User: The target is a LAGLIDADG homing endonuclease from Rotaria, possibly a single domain of it.

Target sequence: MPPFSNRSSSVRYLDLRGFNHFGHCQYYNDQQCSSLIRSPLGNQCEFLVIEVEKRTNIIDLVNKMNNLRSLNVRCRDRNKNDNELIKWLQTRLPSTCSFAKDSKFSNDIRLWIR

Starting minibinder: GKEKEYVVNVGEVISLIRKAFKEPDEKILELIVKKFLKLKLPPNEILKTFGLIISFAVEVQGFSSLSEEKKKKVIKFLEKVGKELEKEIKKQ

The predicted pose of the binder on its target:
Amino acid sequence: MPPFSNRSSSVRYLDLRGFNHFGHCQYYNDQQCSSLIRSPLGNQCEFLVIEVEKRTNIIDLVNKMNNLRSLNVRCRDRNKNDNELIKWLQTRLPSTCSFAKDSKFSNDIRLWIR
Amino acid sequence: GKEKEYVVNVGEVISLIRKAFKEPDEKILELIVKKFLKLKLPPNEILKTFGLIISFAVEVQGFSSLSEEKKKKVIKFLEKVGKELEKEIKKQ
């Protein structure tokens, strides 16, 4: 009987940032985030690096990716700054989520989920 | 760490597939295969990972919106990528 521990760490760590040809960011929209959430790849994902269009996409990822433990996200919809976005998220995500700015990737936010 | 360097950056693979939607060529095929061969995984896990990533990449790149002629070209290209990956894995 094959063990369920046959998954690889690379499949659980998912970096969806595009190959940065010419400096283009590929922000995931609502449908692309939904596709990720429903996909087998997204369902087994524990650590996600992604760029999204809307702050509500972050809410959907955190709430609907069942195995997600860590999210590094850049959001196009920052309005004015990352502090406002973090505050917005804090009022809408479980209090067990913690936040930090990822100084390695300017304008990225790191979330620790549970 | 160096362990993360051998983990496939799925976004890079997806970006290469996007380019293939526009203009499939052998350079893109070689780059995709090379990305998967660098995985520190058993051969069957490399192929499973390939299938998972390609299925997702096809969906998020808007394959369903392509013309039927373009869909056929993309499918043929991805089949070639898979066959080449299998060949290279067997050499190792």

All structures and binding outcomes here are predictions from modeled complexes, not measurements.

What happens with Gly11 to Gln and Leu52 to Phe in the binder?

Expert: This variant is predicted to destabilize the complex severely. In the starting design, Gly11 forms a backbone hydrogen bond with target Asp15, and Leu52, in the fourth helix, rests against target Pro40. The variant has no reliable modeled placement, so its contacts are unknown. Both new side chains are larger, and either might crowd the interface. The start remains the running best.

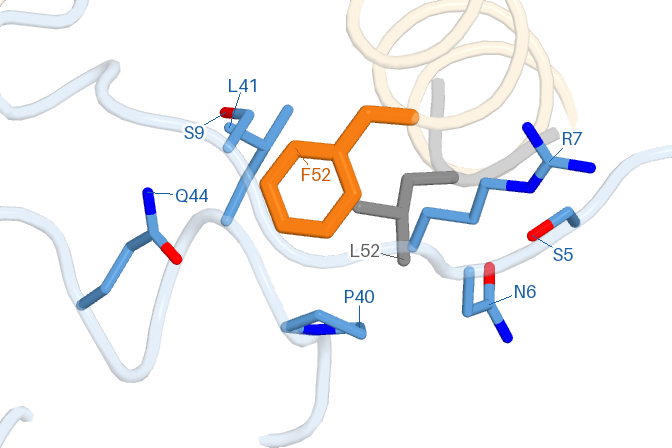
Leu52 to Phe near target Pro40, Leu41 and Gln44, with the old side chain gray, the new one orange and target residues blue. Only one of the repeated predictions is pictured each time, with dashes for its possible hydrogen bonds; the text counts only contacts that most of the models share.

User: What about Tyr6 to Lys with Phe56 to Leu?

Expert: The pair is predicted to boost binding and becomes the running best. Tyr6, in the first helix, has no consistent target contact, whereas Lys6 grazes target Tyr13. Phe56, in the fourth helix, lies against target Leu16, Tyr28, Leu36 and Leu41, and leucine retains Leu36 and Leu41. Binder Val7 gains contact with target Asp15 and Phe47, while binder Val10 loses target Leu16 and binder Glu59 loosens from target Ser35. A smaller hydrophobic residue may let the binder settle differently, but neither substitution can be credited alone.

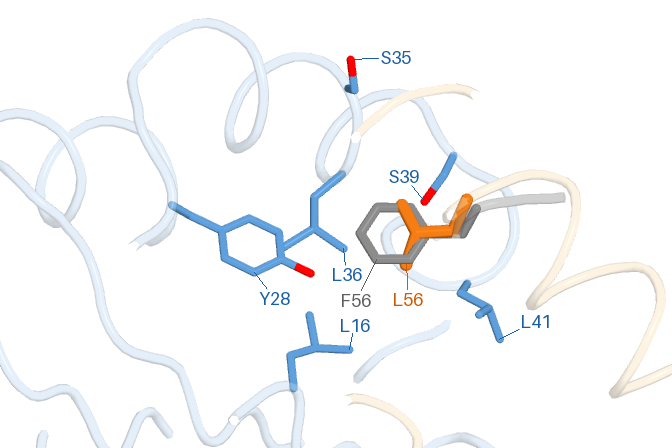
Phe56 to Leu among target Leu16, Tyr28, Leu36 and Leu41.

User: How do Leu41 to Val and Leu56 to Lys in the binder fare?

Expert: The variant is expected to be a much weaker binder than the running best. The binder's Leu41, in a loop, only brushes target Ser10 and Val11, while Leu56 sits against target Leu36 and Leu41. No dependable arrangement emerges after the substitutions. The cost of burying a charged lysine among leucines is a plausible cause.

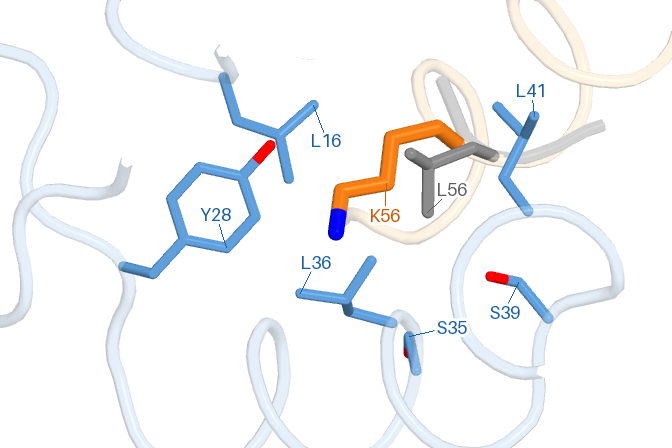
Leu56 to Lys, overlaid on the earlier design's pose, near target Leu36 and Leu41.

User: And Asn9 to His with Gly11 to Glu?

Expert: These are predicted to diminish binding sharply. Asn9, in the loop before the second helix, lies against target Asp15, the residue whose backbone bonds to Gly11. The variant cannot be placed with confidence. Glutamate adds bulk and negative charge beside an aspartate, which could disrupt this pairing, though the histidine may contribute.

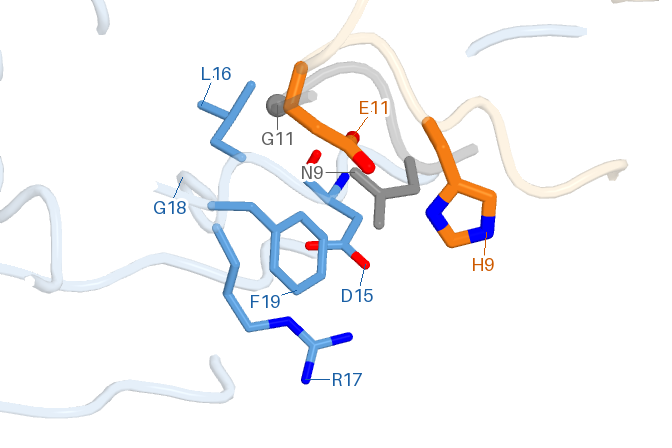
Asn9 to His and Gly11 to Glu beside target Asp15, Leu16 and Arg17.

User: What do Arg18 to Ser and Glu59 to Phe do?

Expert: They are predicted to destabilize the complex. Arg18, in the second helix, hydrogen-bonds to target Gln26, while the shorter serine has no lasting contact. Glu59, in the fourth helix, only skims target Ser35 and Arg38; phenylalanine lies against target Ser35, Ser39 and Pro40 and bonds to Ser35 through its backbone. The added packing may fail to repay the lost arginine bond, though the effects are not separated.

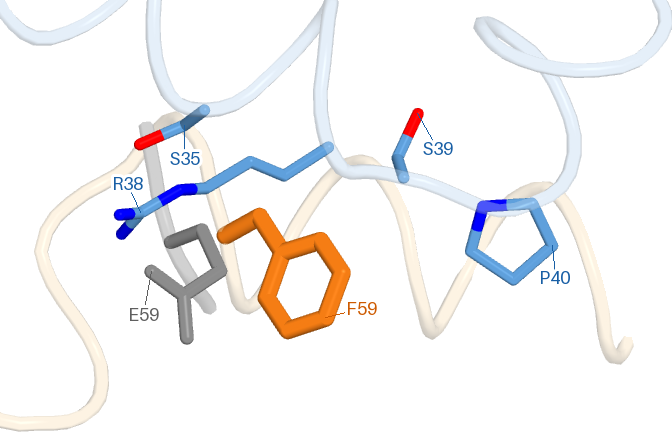
Glu59 to Phe near target Ser35, Arg38, Ser39 and Pro40.

User: What comes of Phe36 to Met and Ala57 to Gly?

Expert: This variant is expected to be a stronger binder, and both substitutions join Lys6 and Leu56 in the running best. Neither position, in the third and fourth helices respectively, holds a steady target contact before or after. Elsewhere, binder Asn9 gains a hydrogen bond to the backbone of target Arg17. Smaller side chains might adjust the binder's internal packing, but direct contacts do not explain the gain.

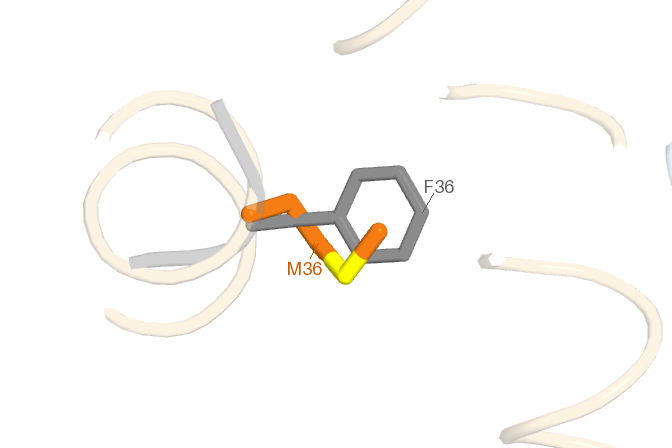
Phe36 to Met, with no target residue close enough to be drawn.

User: How about Val10 to Lys and Leu52 to Trp?

Expert: Together they are predicted to diminish binding greatly. Val10, early in the second helix, touches target Leu14 and shares a backbone hydrogen bond with target Asp15. Leu52 covers target Pro40 and Leu41. The variant's position is uncertain, but a charge at one nonpolar patch and a bulky ring at the other could each be harmful.

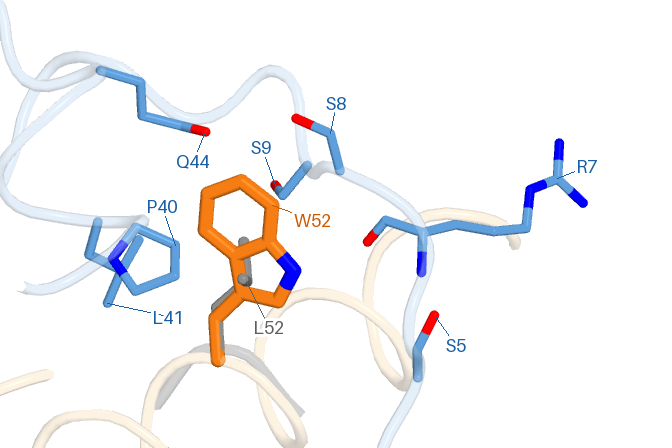
Leu52 to Trp, overlaid on the earlier design's pose, near target Pro40, Leu41 and Gln44.

User: What if Asn9 and Gly11 both change to Asp?

Expert: That is predicted to destabilize the complex badly. In the running best, Asn9 hydrogen-bonds to target Asp15 and the backbone of target Arg17, and Gly11 pairs with the Asp15 backbone. No trustworthy placement remains. The new carboxylates may repel Asp15, and aspartate also lacks the side-chain hydrogen bond donor of asparagine.

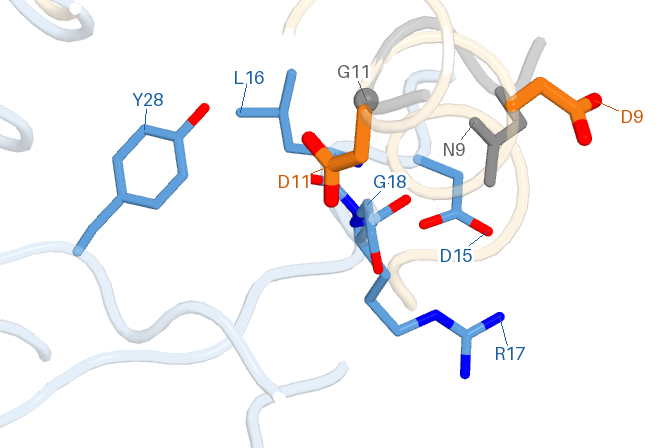
Asn9 to Asp and Gly11 to Asp, overlaid on the earlier design's pose, near target Asp15 and Arg17.

User: And Val10 to Leu with Lys19 to Arg?

Expert: The result is expected to be a far weaker binder. Leu10 keeps valine's contacts with target Leu14 and Asp15 and adds target Leu41. In the second helix, Lys19 hydrogen-bonds to target His21, whereas arginine merely brushes target Phe19 and His21. Binder Asn9 also loses its bond to target Arg17. The longer leucine may displace the neighboring loop, though the contacts only partly explain so large a drop.

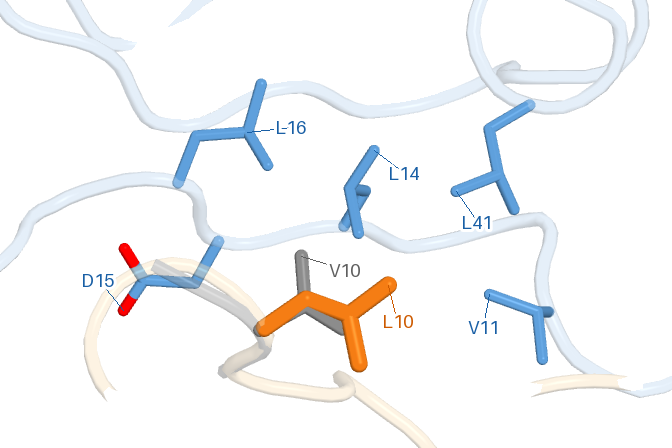
Val10 to Leu among target Leu14, Asp15, Leu16 and Leu41.

User: What is the effect of Val8 to Gln and Glu59 to Ser?

Expert: They are predicted to diminish binding substantially. In the loop, Gln8 preserves valine's packing against target Val11 and its backbone bonds to target Tyr13 and Asp15. Glu59 in the running best touches target Ser35 and forms a salt bridge with target Arg38; serine only grazes Ser35. Binder Val7 also loses target Phe47, and binder Asn9 loses its hydrogen bonds to target Asp15 and Arg17. A disturbed loop, the missing salt bridge or both could be responsible.

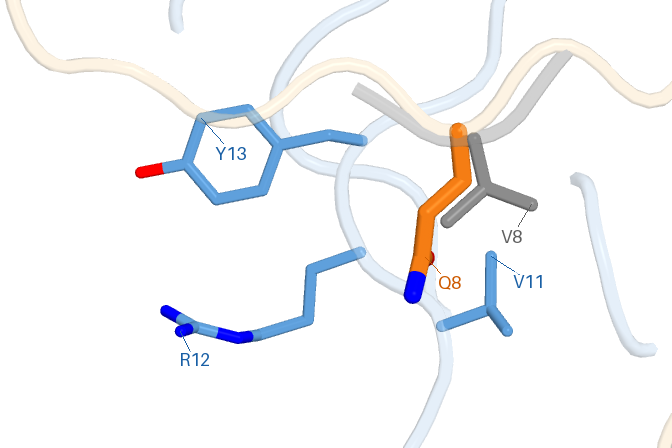
Val8 to Gln beside target Val11, Arg12 and Tyr13.

User: How does Lys6 to Val with Gly11 to Asp compare?

Expert: It is predicted to destabilize the complex markedly. Lys6 now rests against target Tyr13, which valine hardly reaches. Asp11 contacts target Leu16, Arg17 and Gly18 but lacks glycine's backbone bond to target Asp15, and binder Val7 loses target Phe47. This suggests that a side chain at position 11 pushes the backbones apart, although the valine may share the blame.

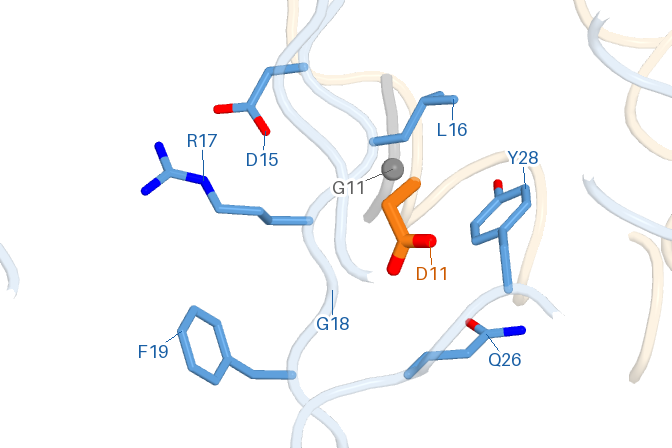
Gly11 to Asp near target Asp15, Leu16, Arg17 and Gly18.

User: What about binder Leu41 to His and Ile53 to Thr?

Expert: Predicted binding is about the same, so the running best stays. Binder position 41 skims target Val11 before and after, as position 53 in the fourth helix does target Leu41. Binder Lys35 gains contact with target Phe19, and binder Glu59 a hydrogen bond to target Ser35. Such lightly engaged positions seem to tolerate more polar residues.

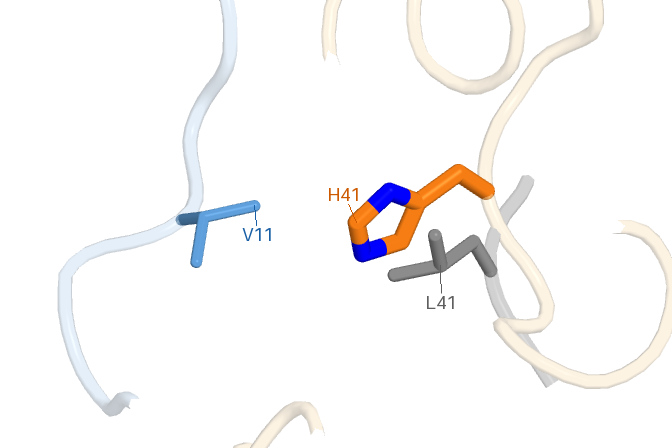
Binder Leu41 to His beside target Val11.

User: And Ser15 to Gln with Glu59 to Lys?

Expert: This variant is expected to bind about as well, and is not carried forward. Ser15, in the second helix, lightly touches target Gly18, Phe19 and Gln26; glutamine fits against Gly18 and Phe19 and bonds to the Phe19 backbone. Binder Lys35 also reaches Phe19. Lys59 gives up the salt bridge to target Arg38 and only brushes target Ser35. The gains may offset the loss, or the bridge may matter little.

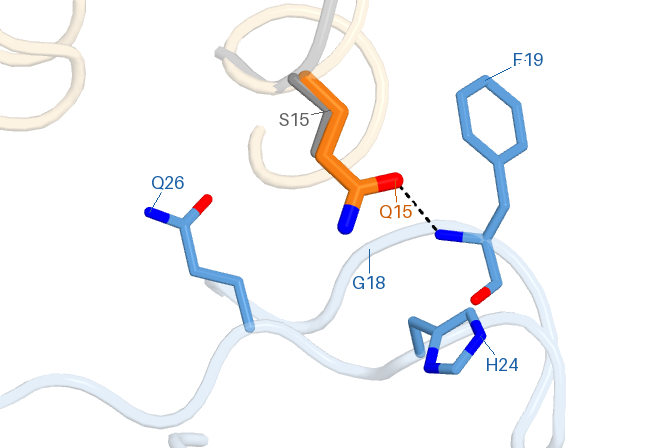
Ser15 to Gln near target Gly18, Phe19 and Gln26.

User: What happens with Gly11 to Phe and Leu52 to Pro?

Expert: The pair is predicted to diminish binding drastically. Gly11 bonds to the backbone of target Asp15 and Leu52 meets target Pro40 and Leu41, but their replacements cannot be located reliably. Phenylalanine probably lacks room, and proline, with no backbone amide hydrogen, may distort the fourth helix.

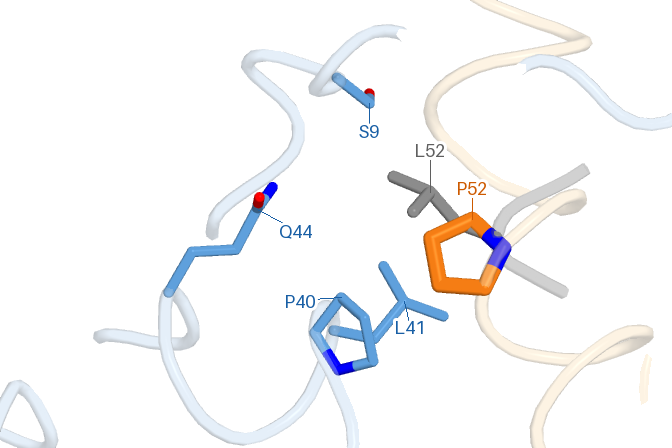
Leu52 to Pro, overlaid on the earlier design's pose, near target Pro40 and Leu41.

User: How do Lys48 to Met and Glu79 to Asp fare?

Expert: The predicted stability of the complex is essentially unchanged, and neither is kept. Lys48, in the fourth helix, grazes target Arg7 and Ser8, while methionine settles against target Ser5 and Ser8. Shortening Glu79, in the fifth helix, removes its contact with target Pro3. Binder Glu59 gains a hydrogen bond to target Ser35. These exchanges may be minor or may cancel.

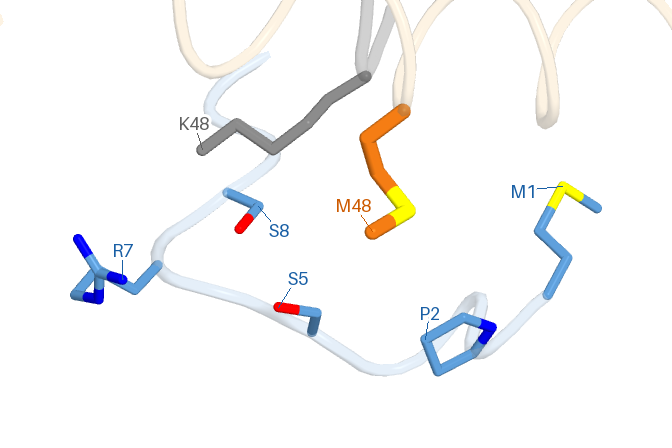
Lys48 to Met near target Ser5, Arg7 and Ser8.

User: What about Lys19 to Thr and Glu79 to Thr?

Expert: They are predicted to leave binding much as it is, and the running best stands. Neither threonine holds a target contact, so the hydrogen bond to target His21 and the packing against target Pro3 both disappear. Both appear dispensable, which hints that Val10 to Leu is the more damaging partner of Lys19 to Arg in the earlier variant.

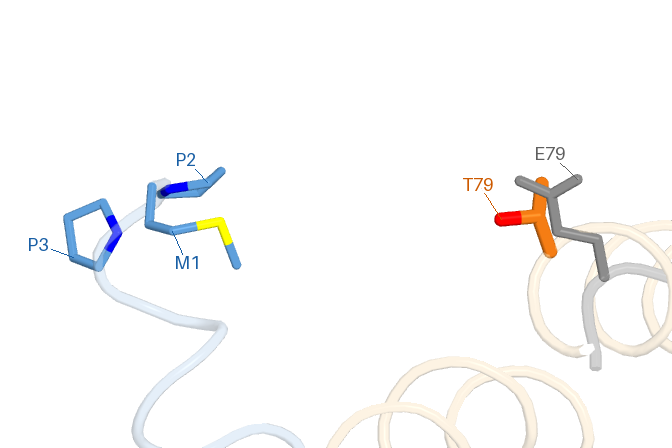
Glu79 to Thr beside target Met1, Pro2 and Pro3.

User: And Thr49 to Glu with Val60 to Pro?

Expert: This is expected to be a much weaker binder. Both positions lie in the fourth helix, where Thr49 scarcely meets target Val11, while Val60 nestles against target Tyr28 and Gln32 and bonds to Gln32 through its backbone. The variant has no convincing bound arrangement. Proline may deform the helix, and glutamate may sit poorly near a nonpolar valine.

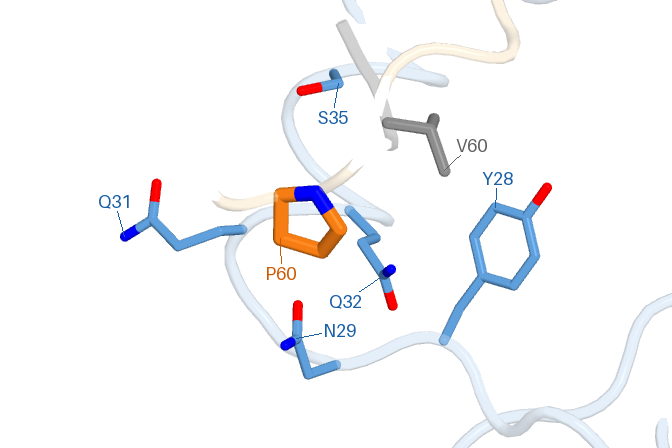
Val60 to Pro, overlaid on the earlier design's pose, near target Tyr28 and Gln32.

User: Which design is best overall?

Expert: The one carrying Tyr6 to Lys, Phe36 to Met, Phe56 to Leu and Ala57 to Gly. It is expected to be a far stronger binder than the start, and its interface is modeled with confidence.

Its sequence: GKEKEKVVNVGEVISLIRKAFKEPDEKILELIVKKMLKLKLPPNEILKTFGLIISLGVEVQGFSSLSEEKKKKVIKFLEKVGKELEKEIKKQ

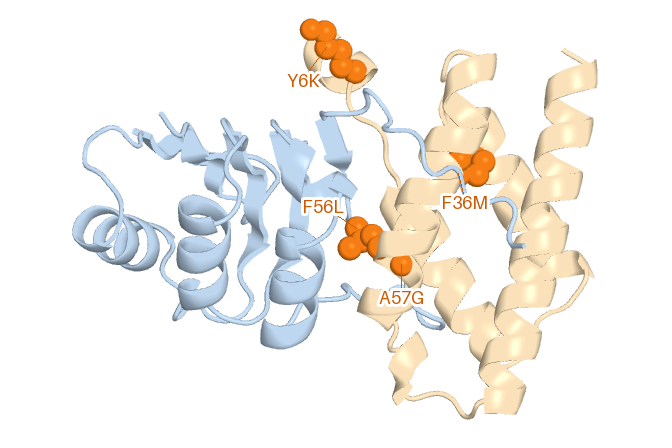
The whole final complex, with the target pale blue, the binder pale orange and side chains that differ from the start as orange spheres.

User: What does this target want from a binder?

Expert: The predictions favor close backbone pairing between binder residues 8 to 11 and the target strand bearing Tyr13 and Asp15. In the binder, that means compact valines at 7, 8 and 10, a neutral hydrogen-bonding asparagine at 9, and glycine at 11. Every variant replacing that glycine is predicted to bind far more weakly, though each carries another substitution too.

They also favor an intact fourth helix with moderately sized hydrophobic residues: Leu52 against target Pro40 and Leu41, Leu56 against target Leu36, Ser39 and Leu41, and Val60 against target Tyr28 and Gln32. Binder Glu59 pairs with target Arg38 but seems replaceable in some settings. Binder Ile54 and Leu78 cover target Phe4, and binder Glu12 meets target Phe19, although no variant tests them. Binder positions 48, 53 and 79 appear more forgiving.

As far as paired substitutions can show, the predictions argue against acidic residues beside target Asp15, extra bulk at binder positions 10, 11 and 52, lysine on the hydrophobic patches, and proline in the fourth helix.